# Reading a nanobody interface on a RelE/ParE family toxin

The target is a type II toxin-antitoxin system RelE/ParE family toxin from Alphaproteobacteria: MTKRYRTTREAENDIIRLYLEGYERFGPNQADVYAAGLIAAIEMLAEHPTMVRERRELKPPVRIHRYGSHVIVYMIEDQGIAILRVRYGRENWSGDPLGRRNT

The starting binder is a nanobody of 121 residues: QVQLVESGGGLVQAGGSLRLSCAASGFTSRIFAMHWYRQAPGKEREWVAAIFVIFDRTHYADSVKGRFTISRDNAKNTVYLQMNSLKPEDTAVYYCNVVAIVGRGTGEEYWGQGTQVTVSA

Predicted complex (target, then binder):
């Protein structure tokens, strides 16, 4: 079956980092449940791409979906969605949704 | 039924190498990650390495970086741990662990029975 979403390298790094941080702070069981749920949320967004409005006020315009303590930053492409970042929800992601100003 | 079978353990001299295998079968859910853990006598189980199957990415504990390599056979749902430059401190029972995605907000862990690695001085 053709995948309905893709992840950027940055998004993959974000997910791996949040898993390892969760493992360190809360142990493997909670980290596993959280990470698996995050992937399921991504799959739901891929099935219903437009359920979350595009935030045209952001630079660049993206769609933002909250999952737990994080936000999933994505956009719609011709053949599905692209997961661009997974940001910690307490960061100032609204001013820099892709995290590019200090990279 | 889900099964994880480790193999490849044994006795080896310090400086030597071993390759562990973990054959995973019976999964109907997608696999998020496969891990190796180890437990030495009298110590708590510690994480060694992971392959995040969903992204095909690897990560290692600092104590094994540069000596151990985790890899996967895409066709067989088998993960390997190549252990080089072995030290007596690496002596432990090595366990395979799989995290599967089972539905919204749910992950399940599966553990193998372990394989003994003994490194003599």
């Amino acid at each position: 079956m053709t995948k309905r979403y893709r992840t950027t390298r940055e998004a993959e790094n974000d997910i791996i980092r949040l898993y390892l941080e969760g493992y360190e702070r809360f142990g493997p069981n909670q980290a596993d449940v959280y990470a698996a749920g995050l992937i399921a949320a991504i799959e739901m967004l891929a099935e219903h791409p437009t359920m979350v409005r595009e935030r045209r006020e952001l630079k660049p315009p993206v769609r933002i979906h909250r999952y737990g303590s994080h936000v999933i930053v994505y956009m719609i492409e011709d053949q599905g969605i692209a997961i661009l970042r997974v940001r910690y929800g307490r960061e100032n992601w609204s001013g820099d949704p892709l995290g590019r100003r200090n990279t | 039924q889900v099964q994880l079978v480790e193999s490849g353990g044994g006795l080896v001299q310090a400086g030597g190498s071993l390759r562990l295998s973990c054959a995973a079968s019976g999964f109907t859910s997608r696999i998020f990650a496969m891990h190796w853990y180890r437990q030495a006598p009298g110590k708590e189980r510690e994480w060694v390495a992971a392959i995040f199957v969903i992204f095909d990415r690897t990560h290692y504990a600092d104590s094994v970086k540069g000596r151990f390599t985790i890899s996967r056979d895409n066709a067989k749902n088998t993960v390997y741990l190549q252990m080089n430059s072995l030290k007596p401190e690496d002596t432990a029972v090595y366990y395979c662990n799989v995290v599967a995605i089972v539905g919204r907000g749910t992950g399940e862990e599966y553990w193998g029975q372990g394989t003994q690695v003994t490194v003599s001085a």

Both chains are numbered sequentially, with no antibody numbering scheme. Every structure and outcome here comes from computational prediction, and none is measured.

The site is mostly helical. On the target, I15, I16, Y19 and L20 form one nonpolar stretch and A35, A36 and I39 another, with charged R9, E12, D32 and E43 around them and the strand residues Y5 and T7 nearby.

Each mutant is built on the incumbent, the best design so far. Its replacements, always in the binder, carry forward only if it is predicted to bind better.

## 1. F52R + I54L

F52R + I54L sends predicted binding sharply downward. In the incumbent's CDR2, F52 lies against the target's I16, Y19 and L20, and I54 meets the target's I39. The mutant has no reliable modelled position on the target. Putting a charged arginine on that nonpolar surface is a plausible cause, though the leucine may contribute.

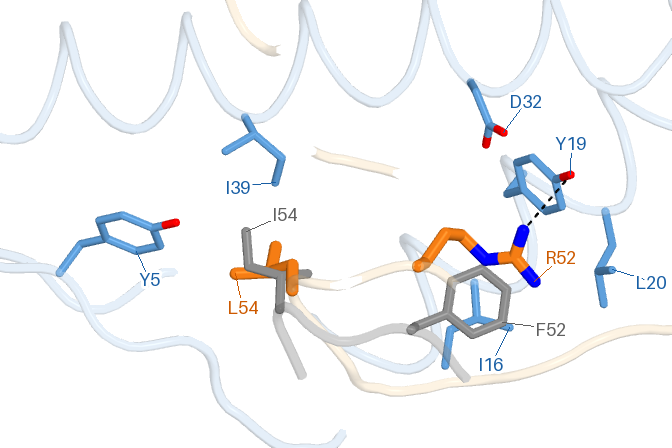
F52R + I54L near the target's I16, Y19, L20 and I39, with old side chains gray, new ones orange and target residues blue. Dashes in these pictures mark polar contacts in a single prediction; only those that persist from model to model count as bonds in the text.

## 2. F32L + I101A

The F32L + I101A mutant is predicted to bind far more loosely than the incumbent. F32 in CDR1 touches the target's Y19, A35 and I39, while I101 in CDR3 covers the target's A36 and I39. Both side chains shrink, and the model cannot settle on a complex. Thinning the cover over the same helix from two sides may be too much.

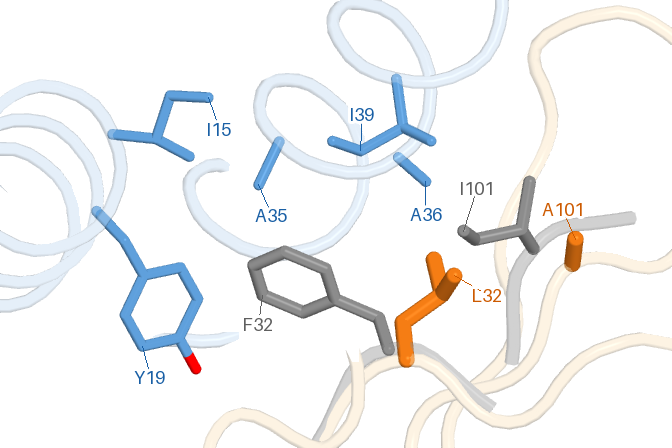
F32L + I101A laid onto the incumbent's pose, near the target's Y19, A35, A36 and I39.

## 3. F32V

Relative to the incumbent, F32V makes a much poorer predicted binder. Valine is nonpolar but has much less reach than the ring that spans the target's Y19, A35 and I39, and the docking becomes uncertain. With its present neighbours, the binder seems to depend on that ring.

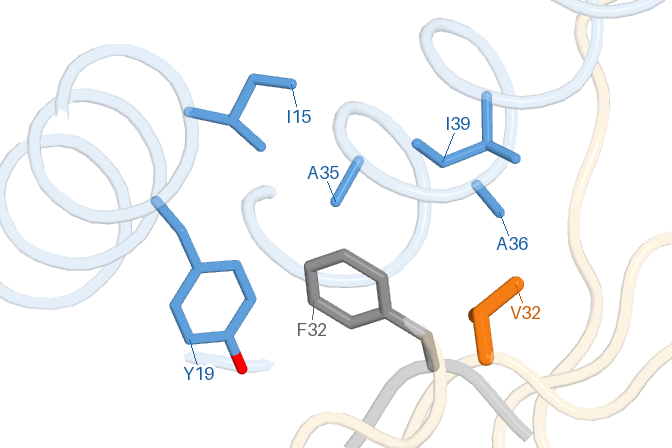
F32V beside the target's Y19, A35 and I39.

## 4. G107L

With G107L in place, predicted binding is about the same as for the incumbent. This CDR3 glycine only grazes the target's D32, V33 and A36, whereas leucine rests against D32 and A36. Meanwhile, the binder's F32, V99 and I101 lose contact with the target's A35, D32 and A36, respectively. The gains and losses appear to cancel, and the glycine stays.

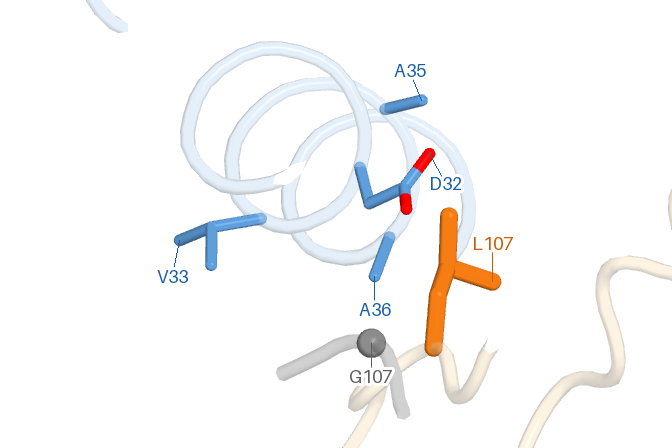
G107L next to the target's D32, V33 and A36.

## 5. F55Y + V99R + R104Y

With F55Y + V99R + R104Y, the modelled binder falls far short of the incumbent. F55 in CDR2 nestles among the target's T7, E12, I15 and I16. In CDR3, V99 touches the target's D32 and R104 skims its A40 and M44. An arginine at 99 could in principle pair with that aspartate, but no dependable complex emerges, and the loss cannot be assigned to one replacement.

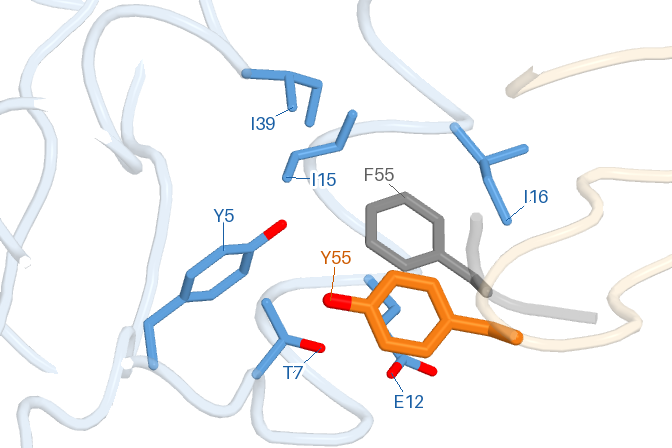
F55Y laid onto the incumbent's pose, among the target's T7, E12, I15 and I16.

## 6. F55H

F55H alone drives predicted binding steeply down. Histidine keeps a flat ring but is smaller and more polar than phenylalanine, and the model no longer places the binder with any certainty. The spot beside the target's I15 and I16 probably prefers a purely hydrocarbon ring.

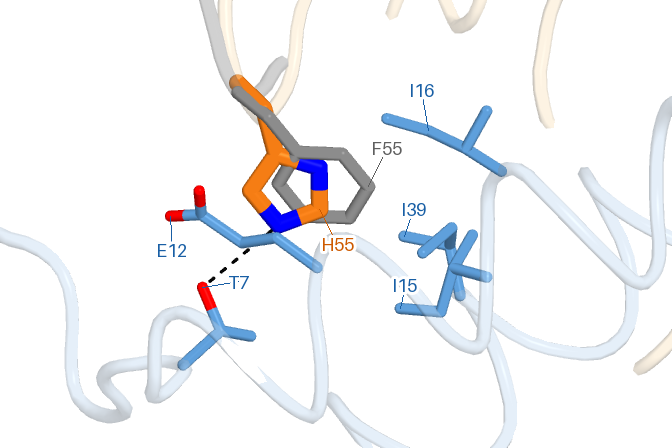
F55H with the target's T7, E12, I15 and I16.

## 7. F52H + R57G

The F52H + R57G mutant is expected to bind much more weakly than the incumbent. R57 in CDR2 forms a salt bridge with the target's E12, hydrogen-bonds to N13 and leans on R9 and I16. Glycine can do none of this, although it removes the like charge near the target's R9. Histidine also makes position 52 more polar. Either change could explain why no convincing complex forms.

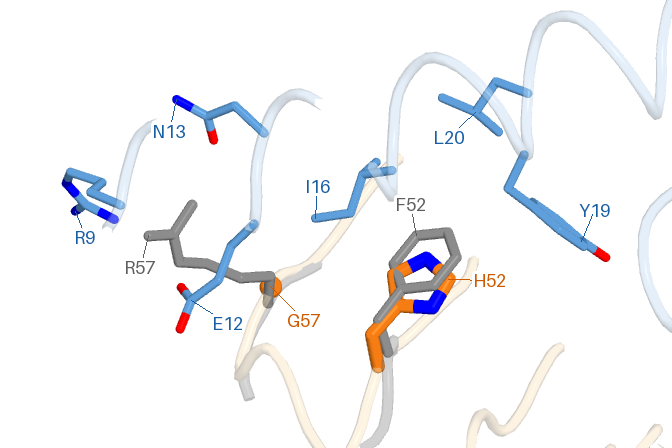
F52H + R57G laid onto the incumbent's pose, near the target's R9, E12, N13, I16 and Y19.

## 8. R30H + H35N + I54W

Compared with the incumbent, R30H + H35N + I54W gives a poorer predicted binder. In CDR1, R30 forms a salt bridge with the target's E43, and H35 both touches and hydrogen-bonds to the target's Y19. Histidine is a weak substitute for arginine's charge, and tryptophan is bulky for the place I54 holds against the target's I39. The mutant's position is too uncertain to tell which matters.

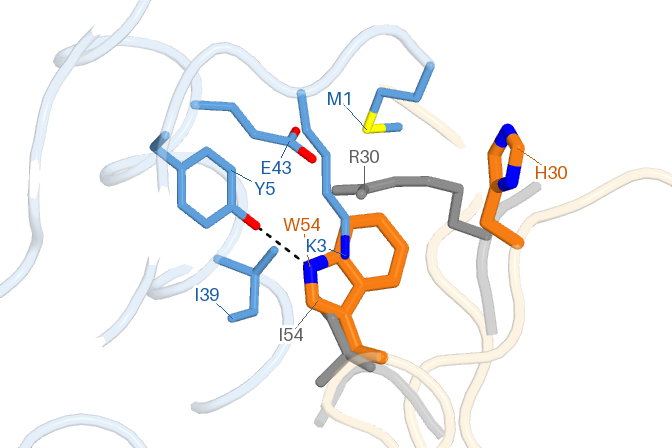
I54W and R30H near the target's K3, Y5, I39 and E43.

## 9. H35S + I101L

With H35S + I101L in place, predicted binding is far stronger than for the incumbent. Serine gives up the histidine's hydrogen bond and makes no lasting contact with the target. Leucine covers the target's A36 and I39, just as isoleucine does. The contacts therefore don't explain the gain, which may come from leucine's different shape or from the room that serine frees. Both replacements enter the new incumbent.

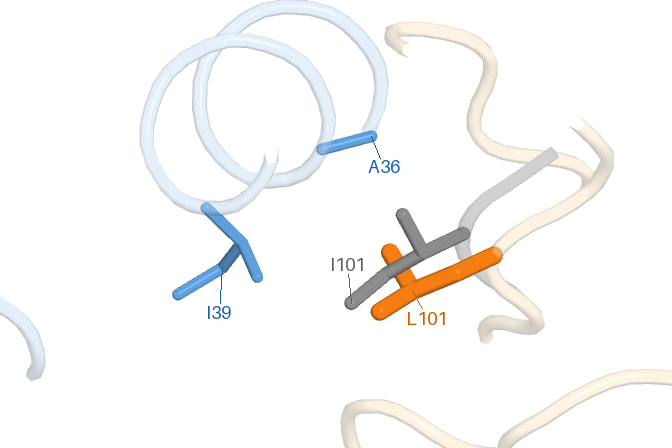
I101L against the target's A36 and I39.

## 10. I54M

With I54M, the binder is predicted to underperform the incumbent. Methionine touches the target's I39, as isoleucine does, and adds no new partner. A more flexible side chain that gains nothing in this setting may be a net cost, though the contacts give no clear cause.

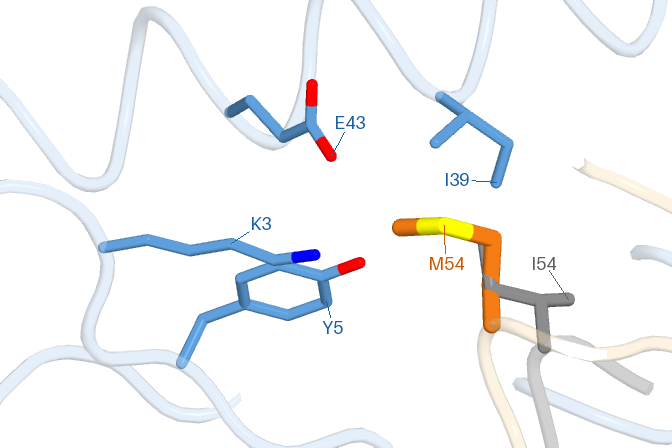
I54M near the target's K3, Y5, I39 and E43.

## 11. F55Y

F55Y moves predicted binding downward. Tyrosine keeps phenylalanine's contacts with the target's E12 and I15 but loses T7, and the binder's F32 slips off the target's I39. The added hydroxyl may shift the ring enough to disturb the nearby fit. As with histidine, a more polar ring fares worse here.

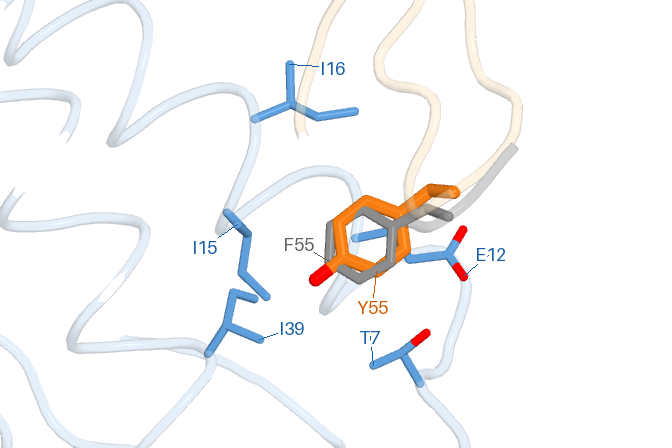
F55Y among the target's T7, E12, I15 and I39.

## 12. A33I

The A33I mutant is predicted to be a looser binder than the incumbent. Alanine at this CDR1 position makes no consistent contact, while isoleucine reaches the target's Y19. However, the binder's F32 loses its own contact with that tyrosine. One contact replaces another, apparently on poor terms in this background.

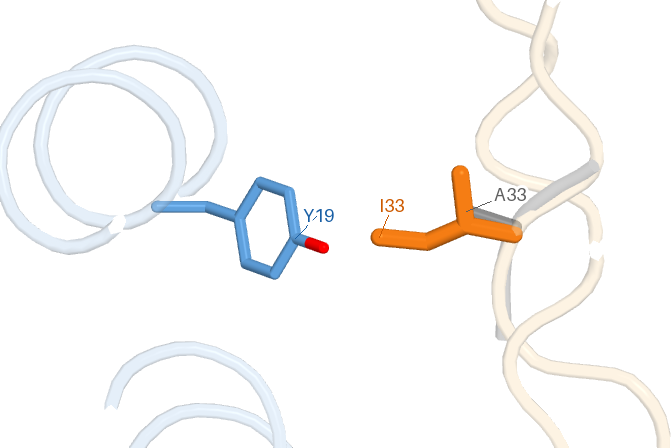
A33I beside the target's Y19.

## 13. F32V + I54M

Relative to the incumbent, F32V + I54M makes a much worse predicted binder. Both original side chains touch the target's I39, and F32 also reaches its Y19 and A35. With both replaced, the model finds no trustworthy arrangement. Each has already done poorly alone, and pairing them brings no rescue.

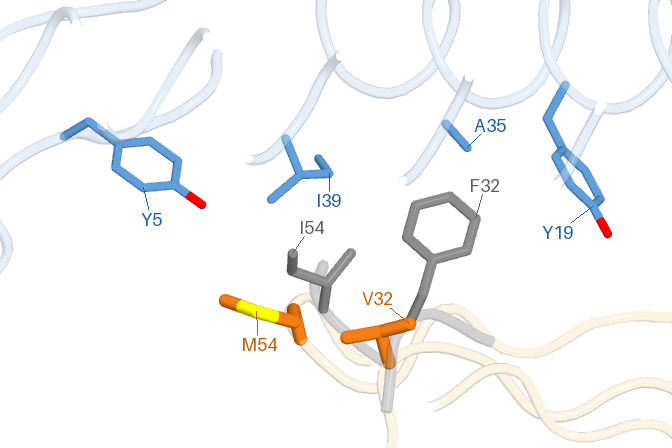
F32V + I54M laid onto the incumbent's pose, near the target's Y5, Y19, A35 and I39.

## 14. A33I + I54M + E109V

With A33I + I54M + E109V in place, computed binding is stronger than for the incumbent. E109 in CDR3 touches the target's P28 but puts a negative charge near its D32. Valine removes that charge and rests against D32. I33 reaches the target's Y19, and M54 now meets Y5 as well as I39.

Other binder residues shift too. Framework Y37 gains a hydrogen bond to the target's Y19 and contact with P28, F32 trades the target's Y19 for A36, and F55 leaves the target's T7. Since A33I and I54M each lose alone, relief of charge repulsion is an attractive explanation, but E109V is not tested separately. All three carry forward.

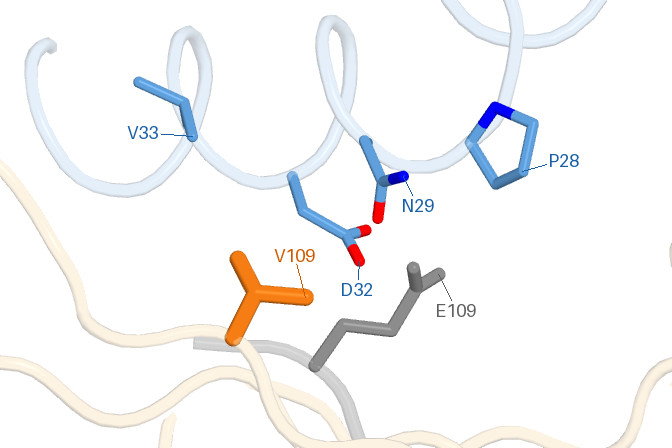
E109V near the target's P28, N29 and D32.

## 15. R30I

With R30I, the modelled binder trails the incumbent. The salt bridge to the target's E43 disappears, and isoleucine finds no steady partner. Contact with the target's A36 also passes from the binder's F32 to V99. The lost charge pair is the likeliest cause, consistent with the earlier mutant containing R30H.

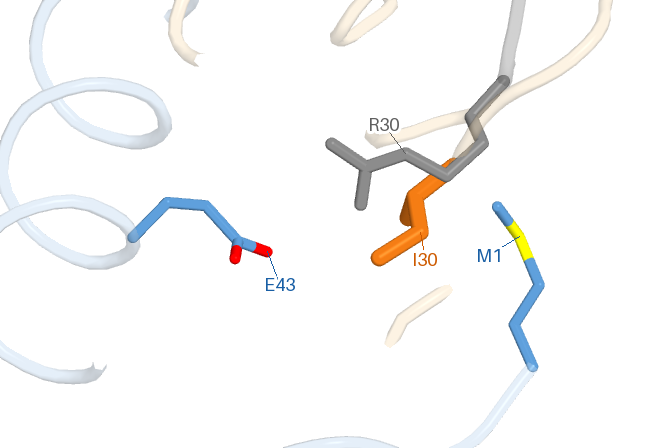
R30I near the target's M1 and E43.

## 16. I33S + M54L + L101I

I33S + M54L + L101I lowers predicted binding. Each new side chain covers less of the target: S33 lets go of Y19, L54 keeps I39 but loses Y5, and I101 keeps I39 but loses A36. The binder's F32 also moves from the target's A36 to I15. The cost may be spread across all three replacements.

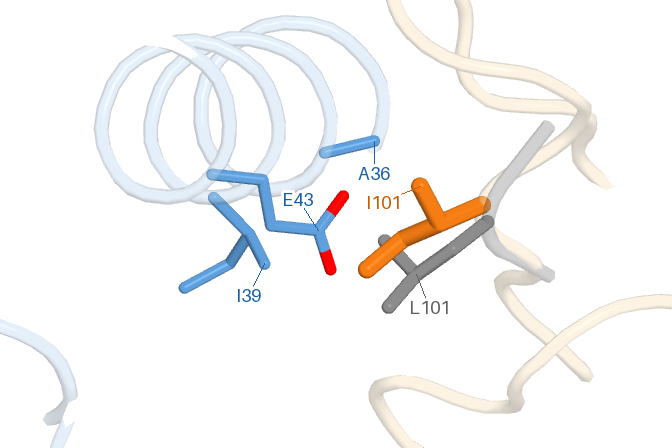
L101I beside the target's A36, I39 and E43.

## 17. I33S + L101I + T106S

The I33S + L101I + T106S mutant is expected to bind less tightly than the incumbent. Again S33 leaves the target's Y19, and F32 swaps the target's A36 for I15. This time I101 retains both A36 and I39 on the target. In CDR3, T106 has no regular partner, and serine merely brushes the target's A40. The repeated loss points to the shared I33S and L101I, without separating them.

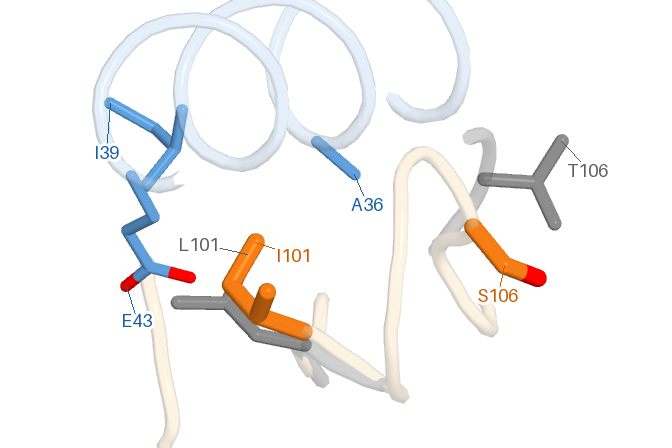
L101I and T106S near the target's A36, I39 and E43.

## 18. F32V

Relative to the incumbent, F32V makes a better predicted binder. The ring touches the target's A35, A36 and I39, whereas valine only just reaches I39. Elsewhere, L101 extends onto the target's A40, and R57 settles closer against the target's E12.

The same replacement is very costly in mutants 3 and 13, where F32 still touches the target's Y19. Now I33 and Y37 hold that tyrosine, so the ring may be dispensable, and removing it may let the rest sit better. V32 joins the incumbent.

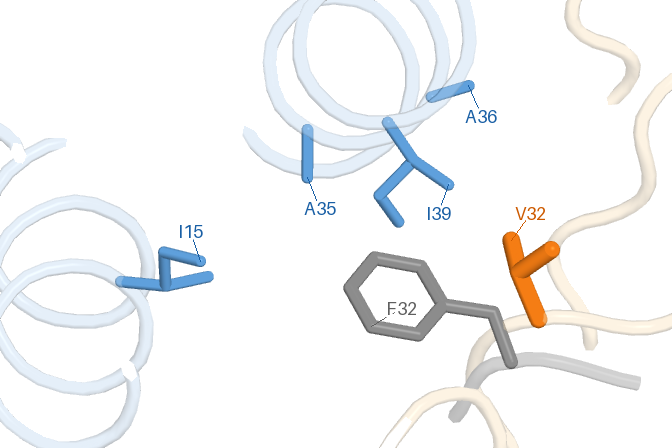
F32V near the target's A35, A36 and I39.

## 19. F52N + F55L + L101E

With F52N + F55L + L101E in place, predicted binding is far weaker than for the incumbent. On the target, F52 covers I16 and Y19, F55 covers E12, I15 and I16, and L101 covers A36, I39 and A40. The mutant removes both rings and brings an amide and a charge to largely nonpolar surfaces. It has no credible modelled complex, and any of the three could be responsible.

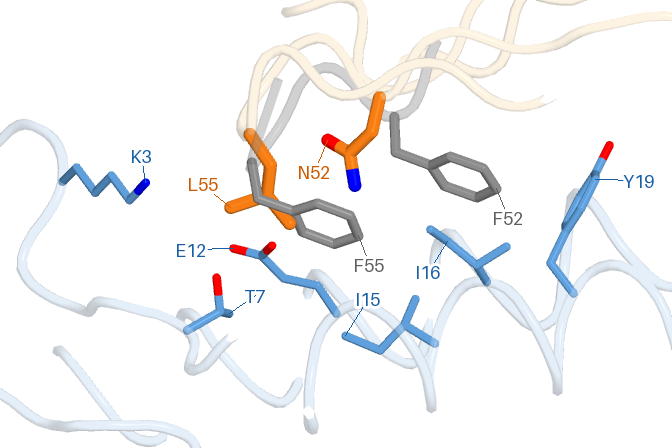
F55L and F52N laid onto the incumbent's pose, near the target's E12, I15, I16 and Y19.

## The final design

The best design overall is mutant 18, which carries F32V + A33I + H35S + I54M + I101L + E109V: QVQLVESGGGLVQAGGSLRLSCAASGFTSRIVIMSWYRQAPGKEREWVAAIFVMFDRTHYADSVKGRFTISRDNAKNTVYLQMNSLKPEDTAVYYCNVVALVGRGTGEVYWGQGTQVTVSA

It is predicted to bind far better than the starting nanobody, and its interface is modelled with confidence.

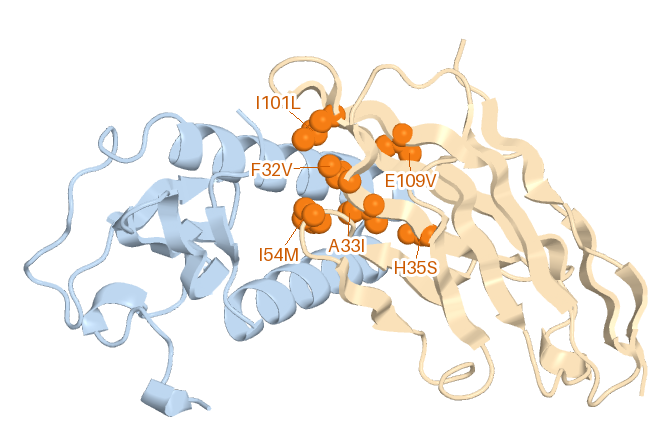
The final complex, with the target pale blue, the binder pale orange and the side chains that differ from the start as orange spheres.

## What this target wants

The predictions favor nonpolar cover for the target's helices. Phenylalanines at binder positions 52 and 55 lie over the target's I15, I16 and Y19, and L101 covers its A36, I39 and A40. I33 and M54 add contacts with the target's Y19 and I39, though they help only as part of a combination. Framework residues contribute too: Y37 hydrogen-bonds to the target's Y19, W47 meets its L20 and Y23, and W111 its P28 and N29.

Around that core, the models favor complementary charges, with the binder's R30, R57 and R104 paired to the target's E43, E12 and E47. R30 has the most direct support. Near the target's D32, the preferred design uses the uncharged N97, V99 and V109.

The predictions argue against polar rings at 55, polar or charged side chains at 52 and 101, and probably an acid at 109, although only position 55 among these is tested alone. They also warn against judging a replacement out of context: valine at 32 is favored only once the surrounding positions have changed.